# Substitutions in a minibinder against a probable nitrogen regulatory IIA protein

The target is a probable nitrogen regulatory IIA protein from Puniceispirillum, or possibly one domain of it.

Target sequence: MTDGSFIEQQQILVGLKVNSKKHLIEALCAEAAKAHKIESRDLCAAVMKRERLGSTGVGNGVAIPHAAINSVDEPIAVMAILDSPVAFDAADGRDVDIACLVIGPEASDQAQLQMLSSVSQVLRKATNCSKLRAAQTAAEALMAIQNITQSKAA

Starting binder, 63 residues: SKKEELKKSIKHYKNYLKRFEKILKEYKKVGGDEEKRKELKFTLQFKIMILKLIIKDIEEILQ

Here is the predicted structure of the unmutated complex.
């Protein structure tokens, strides 16, 4: 449950260039929509509606924007490592440079909560975040997540 | 029912949140290895914020 199996290489954007919280959420939603034949506008609206209830910037430069929608059957994750941090109204006041979008099916609250938990277990470790920030490609970022999970036992 | 399960889960998450917030407040006052203290602080703050996100999500479902 603590490995990087919730995400694949094509779901990771390294060096993403965005200039605002809204631009970041739009870029993440566009990537999710592209892979799943969903209207990007619908995803973005759902995520922004949830974000207005309280920022999903959890601290240490990390945000987990998320929403549940009717048009997906399984959770979707898109991770981005930003070229430059953006303001996200995060709980600790720090700008965000790592974001992981989680879209879940409205039919399964448990599936979305499980995905949020999986993302959290990776991103709650400062060393994992340091390796992600150092990654120059999506392949390196994925290996950092998988290696971190596997080397946990060491 | 799913709503009954969520009501039980939110109580559980709120109890954990309260415990972690207390530990964070007390741990900030403990001396020792600065590097390990920073790592523990990051971990606790992250756990607290994730619990707050989950609780907010459940509250929206139950309303």
């Amino acid at each position: 449950m603590t490995d990087g199996s919730f995400i694949e290489q094509q779901q990771i954007l390294v060096g993403l260039k965005v200039n605002s919280k809204k631009h970041l959420i739009e870029a993440l939603c566009a990537e999710a929509a592209k892979a799943h034949k969903i209207e990007s506008r619908d995803l973005c609206a759902a995520v922004m509606k949830r974000e207005r209830l309280g920022s999903t910037g959890v601290g240490n430069g990390v945000a987990i924007p998320h929403a549940a929608i009717n048009s997906v059957d399984e959770p979707i994750a898109v991770m981005a490592i930003l070229d430059s941090p953006v303001a996200f109204d995060a709980a600790d006041g720090r700008d965000v440079d790592i974001a992981c979008l989680v879209i879940g099916p409205e039919a399964s609250d448990q599936a979305q909560l499980q995905m949020l938990s999986s993302v959290s277990q990776v991103l709650r470790k400062a060393t994992n975040c340091s390796k992600l920030r150092a990654a120059q490609t999506a392949a390196e970022a994925l290996m950092a997540i998988q290696n971190i999970t596997q080397s946990k036992a060491a | 029912s799913k709503k009954e399960e969520l009501k039980k889960s939110i109580k559980h998450y709120k109890n954990y949140l309260k415990r972690f917030e207390k530990i964070l407040k007390e741990y900030k006052k403990v001396g020792g290895d600065e590097e390990k203290r920073k790592e523990l602080k990051f971990t606790l703050q992250f756990k607290i914020m994730i619990l707050k996100l989950i609780i907010k999500d459940i509250e929206e479902i139950l309303q």

The target site combines helical residues (including R50, L53, D109, L113, S120, L123 and R124), the strand residue H66 and loop residues such as T56, V58, V62, A91 and K125. All structures and outcomes here are computed, so they are plausible but untested. Each candidate is built on the reference, the best design so far, and compared with it.

## Candidate 1: T43E

T43 sits in the binder's second helix, and the starting design has no reliable placement on the target. Once T43E is introduced, the predicted interaction strengthens. E43 lies against target K125 and forms a salt bridge, a pairing of opposite charges that may help fix the binder's position. This becomes the reference.

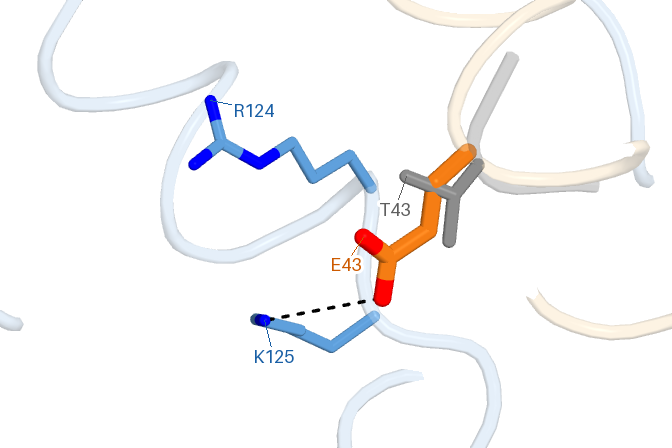
T43E near target R124 and K125, with the old side chain gray, the new one orange and target residues blue. In every panel, a dashed line is a polar contact in that particular model; the text goes by what most predictions agree on, which may be fewer bonds.

## Candidate 2: F46L, M49F and L53K

In helix 2, binder F46 touches target V58, V62, S120, L123 and R124, M49 touches V58 and A91, and binder L53 touches T56 and V58. The thing to know about this set is that it greatly weakens the modelled interaction. No dependable pose remains. Shrinking one side chain, enlarging another and charging a third probably disrupts the packing around target V58, though the blame cannot be divided.

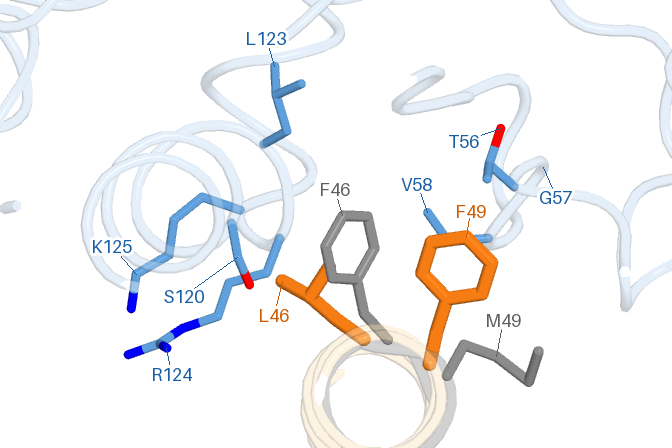
F46L and M49F, overlaid on the earlier pose, with target T56, V58, S120, L123 and R124.

## Candidate 3: L6I, I50L and D57N

Binder L6, in helix 1, grazes target D109. In helix 2, I50 rests on target S120, while D57 forms a salt bridge with R50 and a hydrogen bond with H66. Summed up briefly, the prediction is much worse. The binder's placement becomes uncertain. Removing the charge at 57 is a plausible cause, but the two changes in hydrophobic shape could also matter.

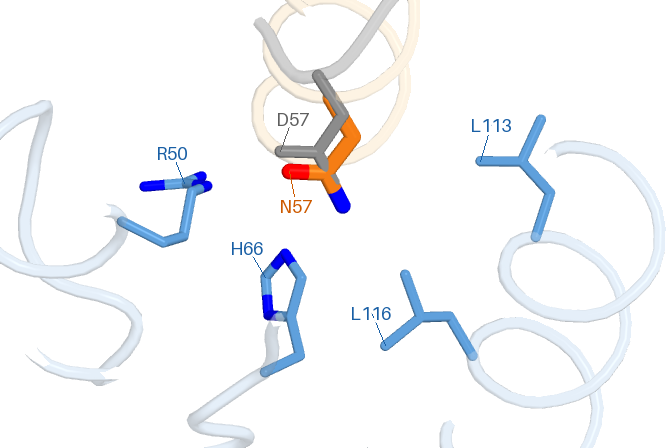
D57N, overlaid on the earlier pose, with target R50, H66, L113 and L116.

## Candidate 4: E43Y

Binder E43 holds the salt bridge to target K125. The takeaway for E43Y is that predicted binding deteriorates. As with the original threonine, no clear pose emerges. Both residues are neutral, which suggests that the negative charge matters here.

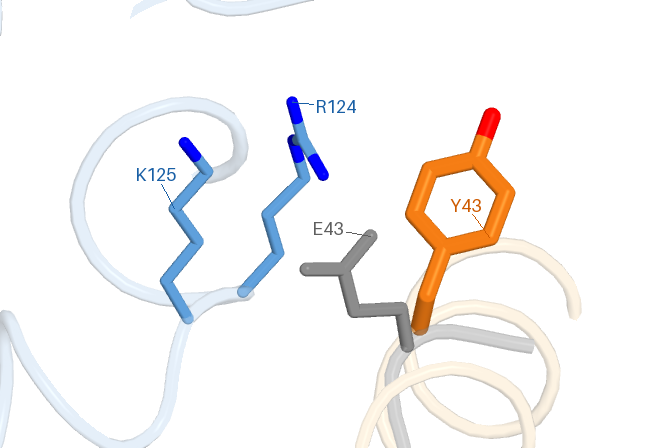
E43Y beside target R124 and K125.

## Candidate 5: K2S, E43Y and E60M

Binder K2, in helix 1, pairs with target D109, E43 pairs with K125, and E60, in helix 2, leans on target L53. The binder with these substitutions is predicted to underperform the reference. Its position is unresolved. Two salt bridges become impossible, but E43Y alone already causes a setback, so little can be concluded about its companions.

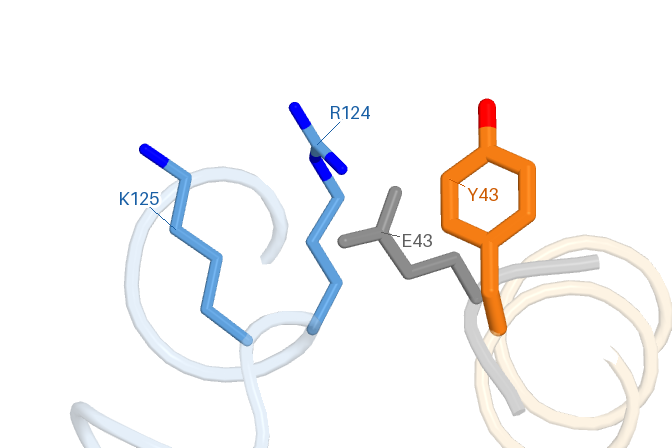
E43Y in the triple variant, beside target R124 and K125.

## Candidate 6: I58F

Binder I58, in helix 2, only brushes target L113. The I58F variant is predicted to show far weaker binding than the reference. It has no settled pose. So light a contact does not explain the loss, though the ring might crowd the interface or the binder's own core.

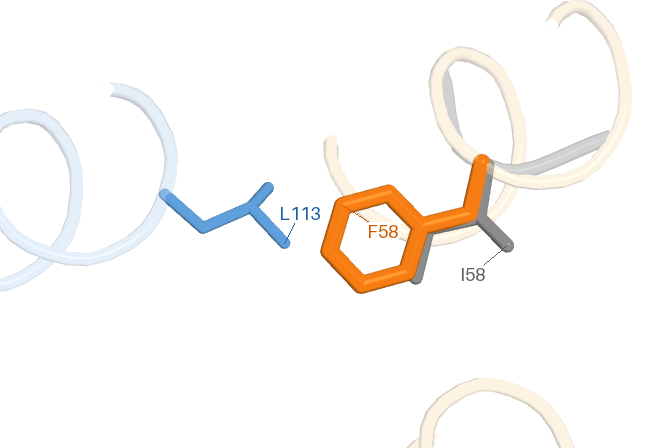
I58F, overlaid on the earlier pose, near target L113.

## Candidate 7: F46D

Binder F46 spans the target patch from V58 and V62 to S120, L123 and R124. Once F46D is introduced, the computed interaction weakens sharply. The binder no longer docks convincingly. A short, charged aspartate probably cannot replace the ring's nonpolar surface and is costly to bury, even with target R124 nearby.

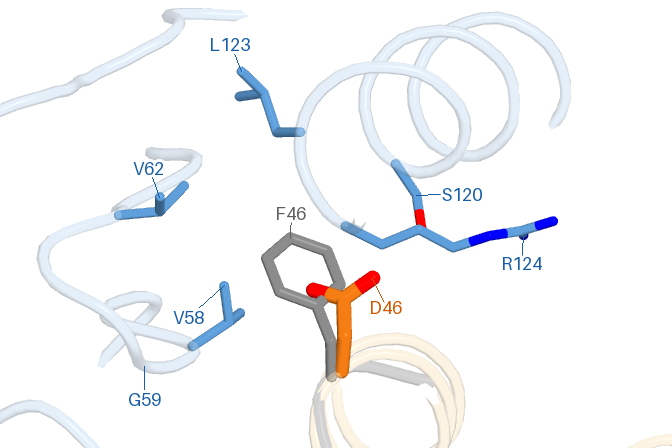
F46D, overlaid on the earlier pose, among target V58, V62, S120, L123 and R124.

## Candidate 8: I54Y

Binder I54, in helix 2, rests against target L113. The thing to know about I54Y is that it weakens the predicted interaction. The docking becomes ambiguous, perhaps because tyrosine extends too far for a space that suits compact isoleucine.

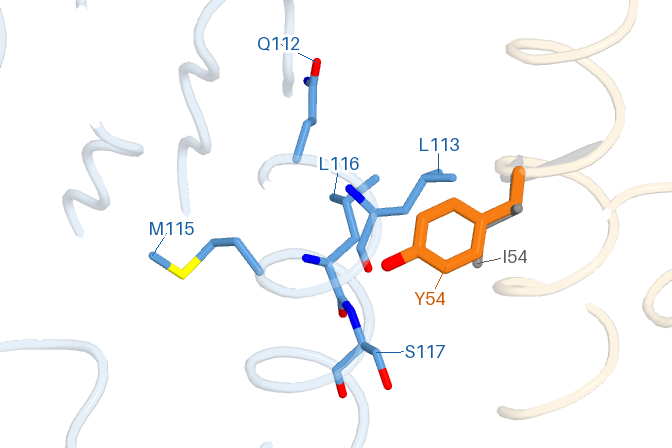
I54Y, overlaid on the earlier pose, near target L113, L116 and S117.

## Candidate 9: K2R

Binder K2 forms a salt bridge with target D109. In short, the forecast for K2R is much better. R2 keeps the bridge, and binder L6 now settles against D109 while I61 eases away from it. Arginine's flat guanidinium group can engage both carboxylate oxygens, which may steady this end of the interface. K2R joins the reference.

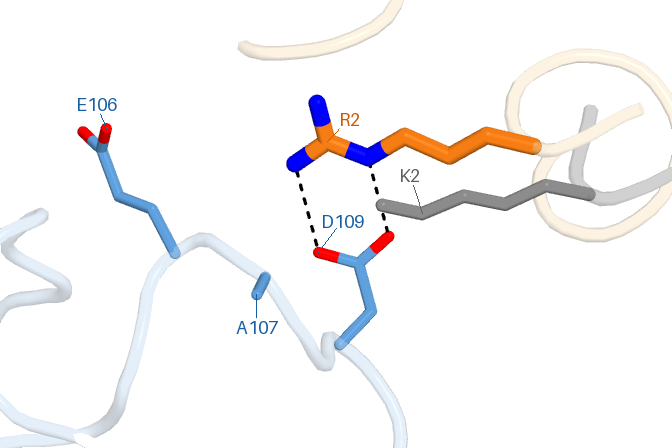
K2R near target E106, A107 and D109.

## Candidate 10: I54M

Binder I54 contacts target L113. The takeaway for I54M is that modelled binding deteriorates badly. Methionine reaches target L116 and S117 as well as L113, so wider contact need not mean a better fit. Together with the tyrosine result, this suggests that longer side chains suit the position poorly.

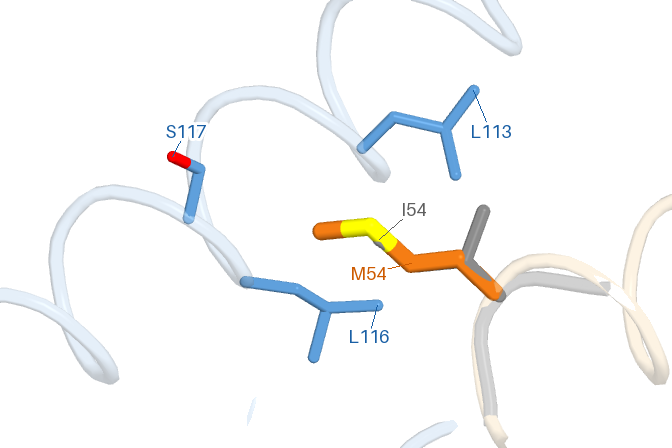
I54M against target L113, L116 and S117.

## Candidate 11: K25E, I54M and D57T

Binder K25, in helix 1, has no consistent target contact, I54 touches target L113, and D57 engages R50 and H66. The binder with this trio is expected to fall far short of the reference. No trustworthy pose is found. I54M is damaging by itself, and losing the charge at 57 may add to that, while the effect of K25E is unknown.

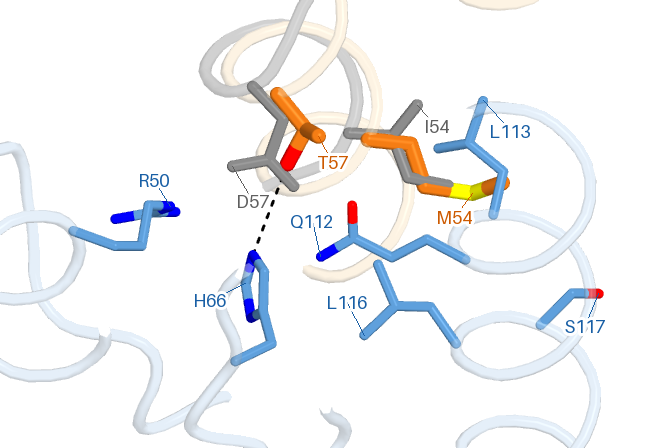
I54M and D57T near target R50, H66, L113 and L116.

## Candidate 12: I61K

Binder I61, near the end of helix 2, skims target D109. The I61K variant is expected to bind much more weakly than the reference. Despite the nearby opposite charge, it has no well-defined placement. The contacts offer no explanation, although isoleucine may help hold the binder's helices together.

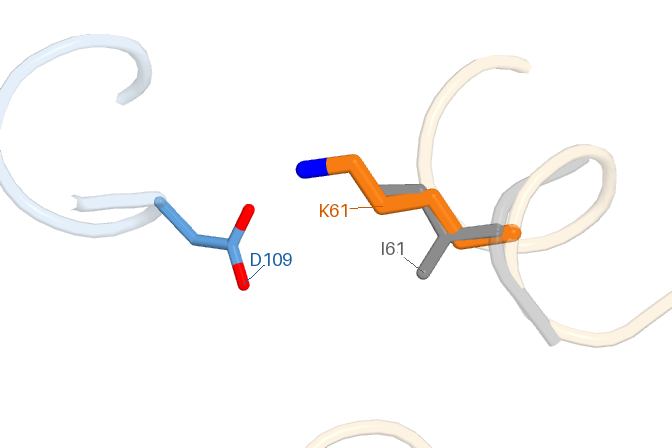
I61K, overlaid on the earlier pose, near target D109.

## Candidate 13: M49Q, I50V and E60H

Binder M49 lies on target V58 and A91, I50 on S120, and E60 on target L53. Once these substitutions are introduced, the predicted interaction strengthens. Each new residue keeps the same partners, so the contacts do not reveal why. Valine may fit S120 more comfortably, or histidine may suit leucine better than glutamate does, but no substitution is isolated. All three enter the reference.

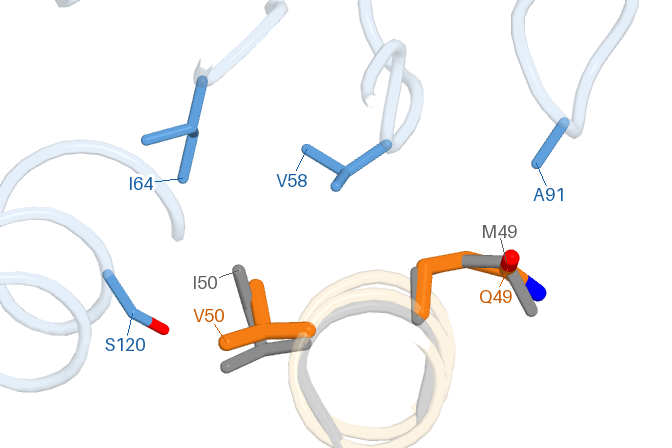
M49Q and I50V with target V58, I64, A91 and S120.

## Candidate 14: K47Q, Q49I and V50S

Binder K47, in helix 2, lies against the similarly charged target R124, Q49 touches V58 and A91, and V50 touches S120. The thing to know about this combination is that it greatly weakens the computed interaction. Q47 makes only glancing contact with S120 and R124, I49 keeps its partners, and S50 hydrogen-bonds to S120. Binder K56 gains a hydrogen bond to the backbone of target L53, while binder L53 leaves H66. The new bonds may not repay the lost nonpolar packing, though no single culprit is established.

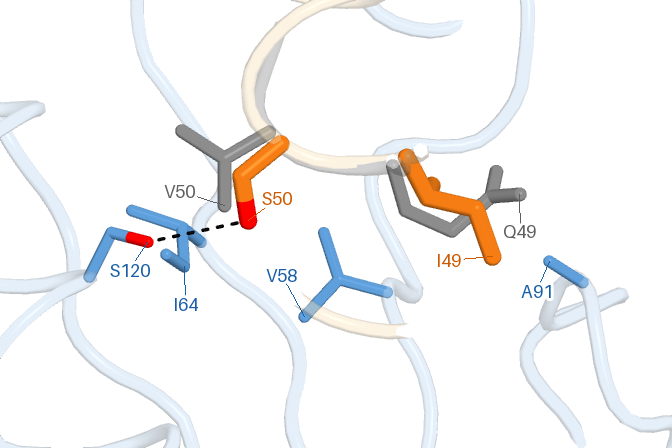
Q49I and V50S with target V58, I64, A91 and S120.

## Candidate 15: K3E, K47M and K56R

Binder K3, in helix 1, has no lasting target contact, K47 abuts target R124, and K56, in helix 2, touches target L53. In a word, the prediction is neutral. E3 stays free of the target, M47 and R56 keep their partners, and binder E43 gains a salt bridge to R124. The long replacements probably preserve the existing packing. The reference is unchanged.

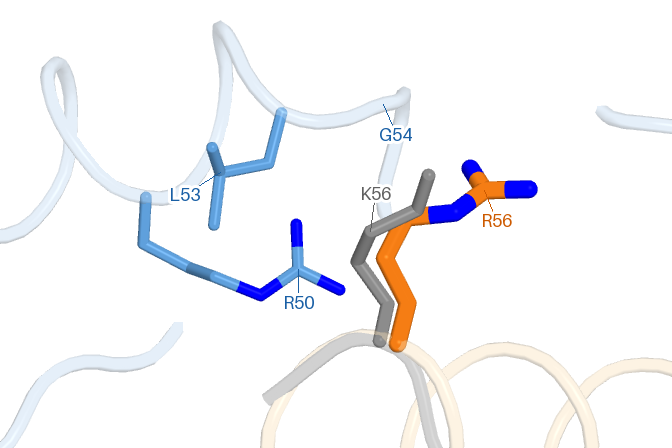
K56R near target R50, L53 and G54.

## Candidate 16: K47M

Binder K47 places its positive charge beside target R124. The takeaway for K47M alone is that predicted binding holds steady. M47 touches S120 and R124, and E43 again bridges to R124. Removing the apparent repulsion brings no clear gain, perhaps because water already screens it. The reference keeps K47.

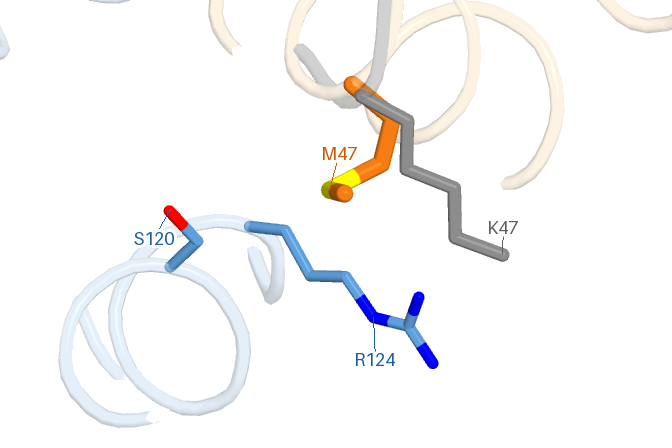
K47M beside target S120 and R124.

## Candidate 17: R2Y, L6Q and E43D

Binder R2 pairs with target D109, L6 rests on that same residue, and E43 pairs with K125. The binder with these substitutions is predicted to trail the reference by a wide margin. Y2 offers D109 a hydrogen bond without the charge, Q6 hardly reaches it, and the shorter D43 bridges to R124 instead of K125. Binder Y13 also loses target L113. Loosening both ends of the interface together probably accounts for the decline.

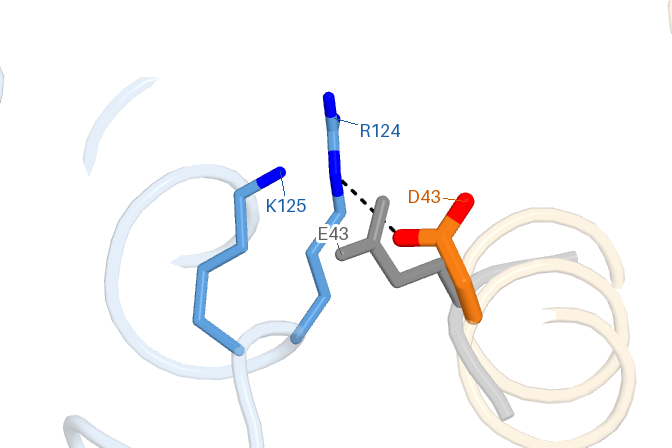
E43D beside target R124 and K125.

## Candidate 18: D57T

Binder D57 lies against target R50 and H66, with a salt bridge to the first and a hydrogen bond to the second. The D57T variant is predicted to show weaker binding than the reference. T57 hydrogen-bonds to both but cannot form the salt bridge. Binder K56 gains contact with R50 and I58 with L113, while Y13 and I54 lose L113 and binder L53 loses V58. The charge pair seems to help keep the helix aligned.

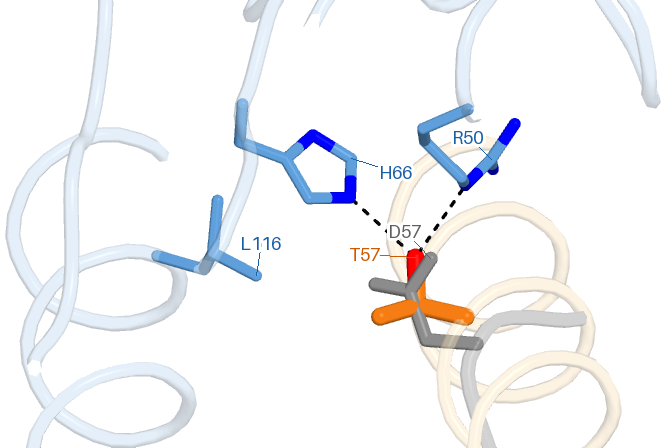
D57T near target R50, H66 and L116.

## The resulting design

The best design is candidate 13, carrying K2R, T43E, M49Q, I50V and E60H. Its predicted binding is far better than that of the start, and its modelled interface is well defined.

Final sequence: SRKEELKKSIKHYKNYLKRFEKILKEYKKVGGDEEKRKELKFELQFKIQVLKLIIKDIEHILQ

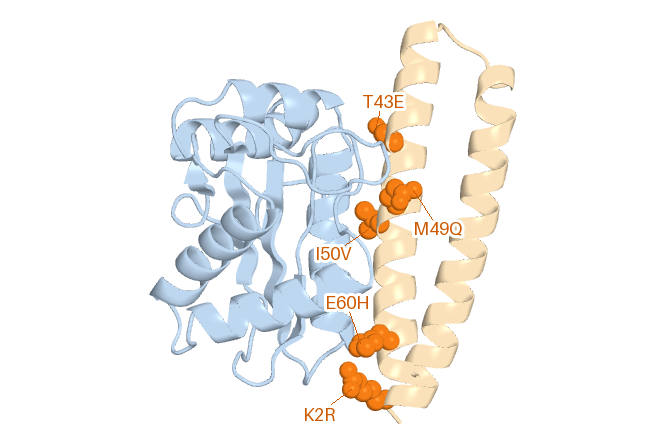
The final complex, with the target pale blue, the binder pale orange and side chains that differ from the start as orange spheres.

## What the target wants

The predictions favor a largely nonpolar face on helix 2, held in place by complementary charges. The preferred charge pairs are binder R2 with target D109, E43 with K125, and D57 with R50, with D57 also hydrogen-bonding to H66. Arginine does better than lysine at 2, and the neutral residues tried at 43 and 57 fall short.

Between these anchors, the models favor aromatic F46 against the target's V58, V62 and L123 patch, and compact I54 against L113, which Y13 also touches. Binder L53 covers target T56, V58 and H66, although it is never varied alone. Q49, V50 and H60 are supported only as a group, and position 47 accepts lysine or methionine.

The predictions argue against aspartate at 46, longer side chains at 54, phenylalanine at 58 and lysine at 61, even though the last two positions contribute little direct contact. An added contact or hydrogen bond does not by itself signal better predicted binding at this site.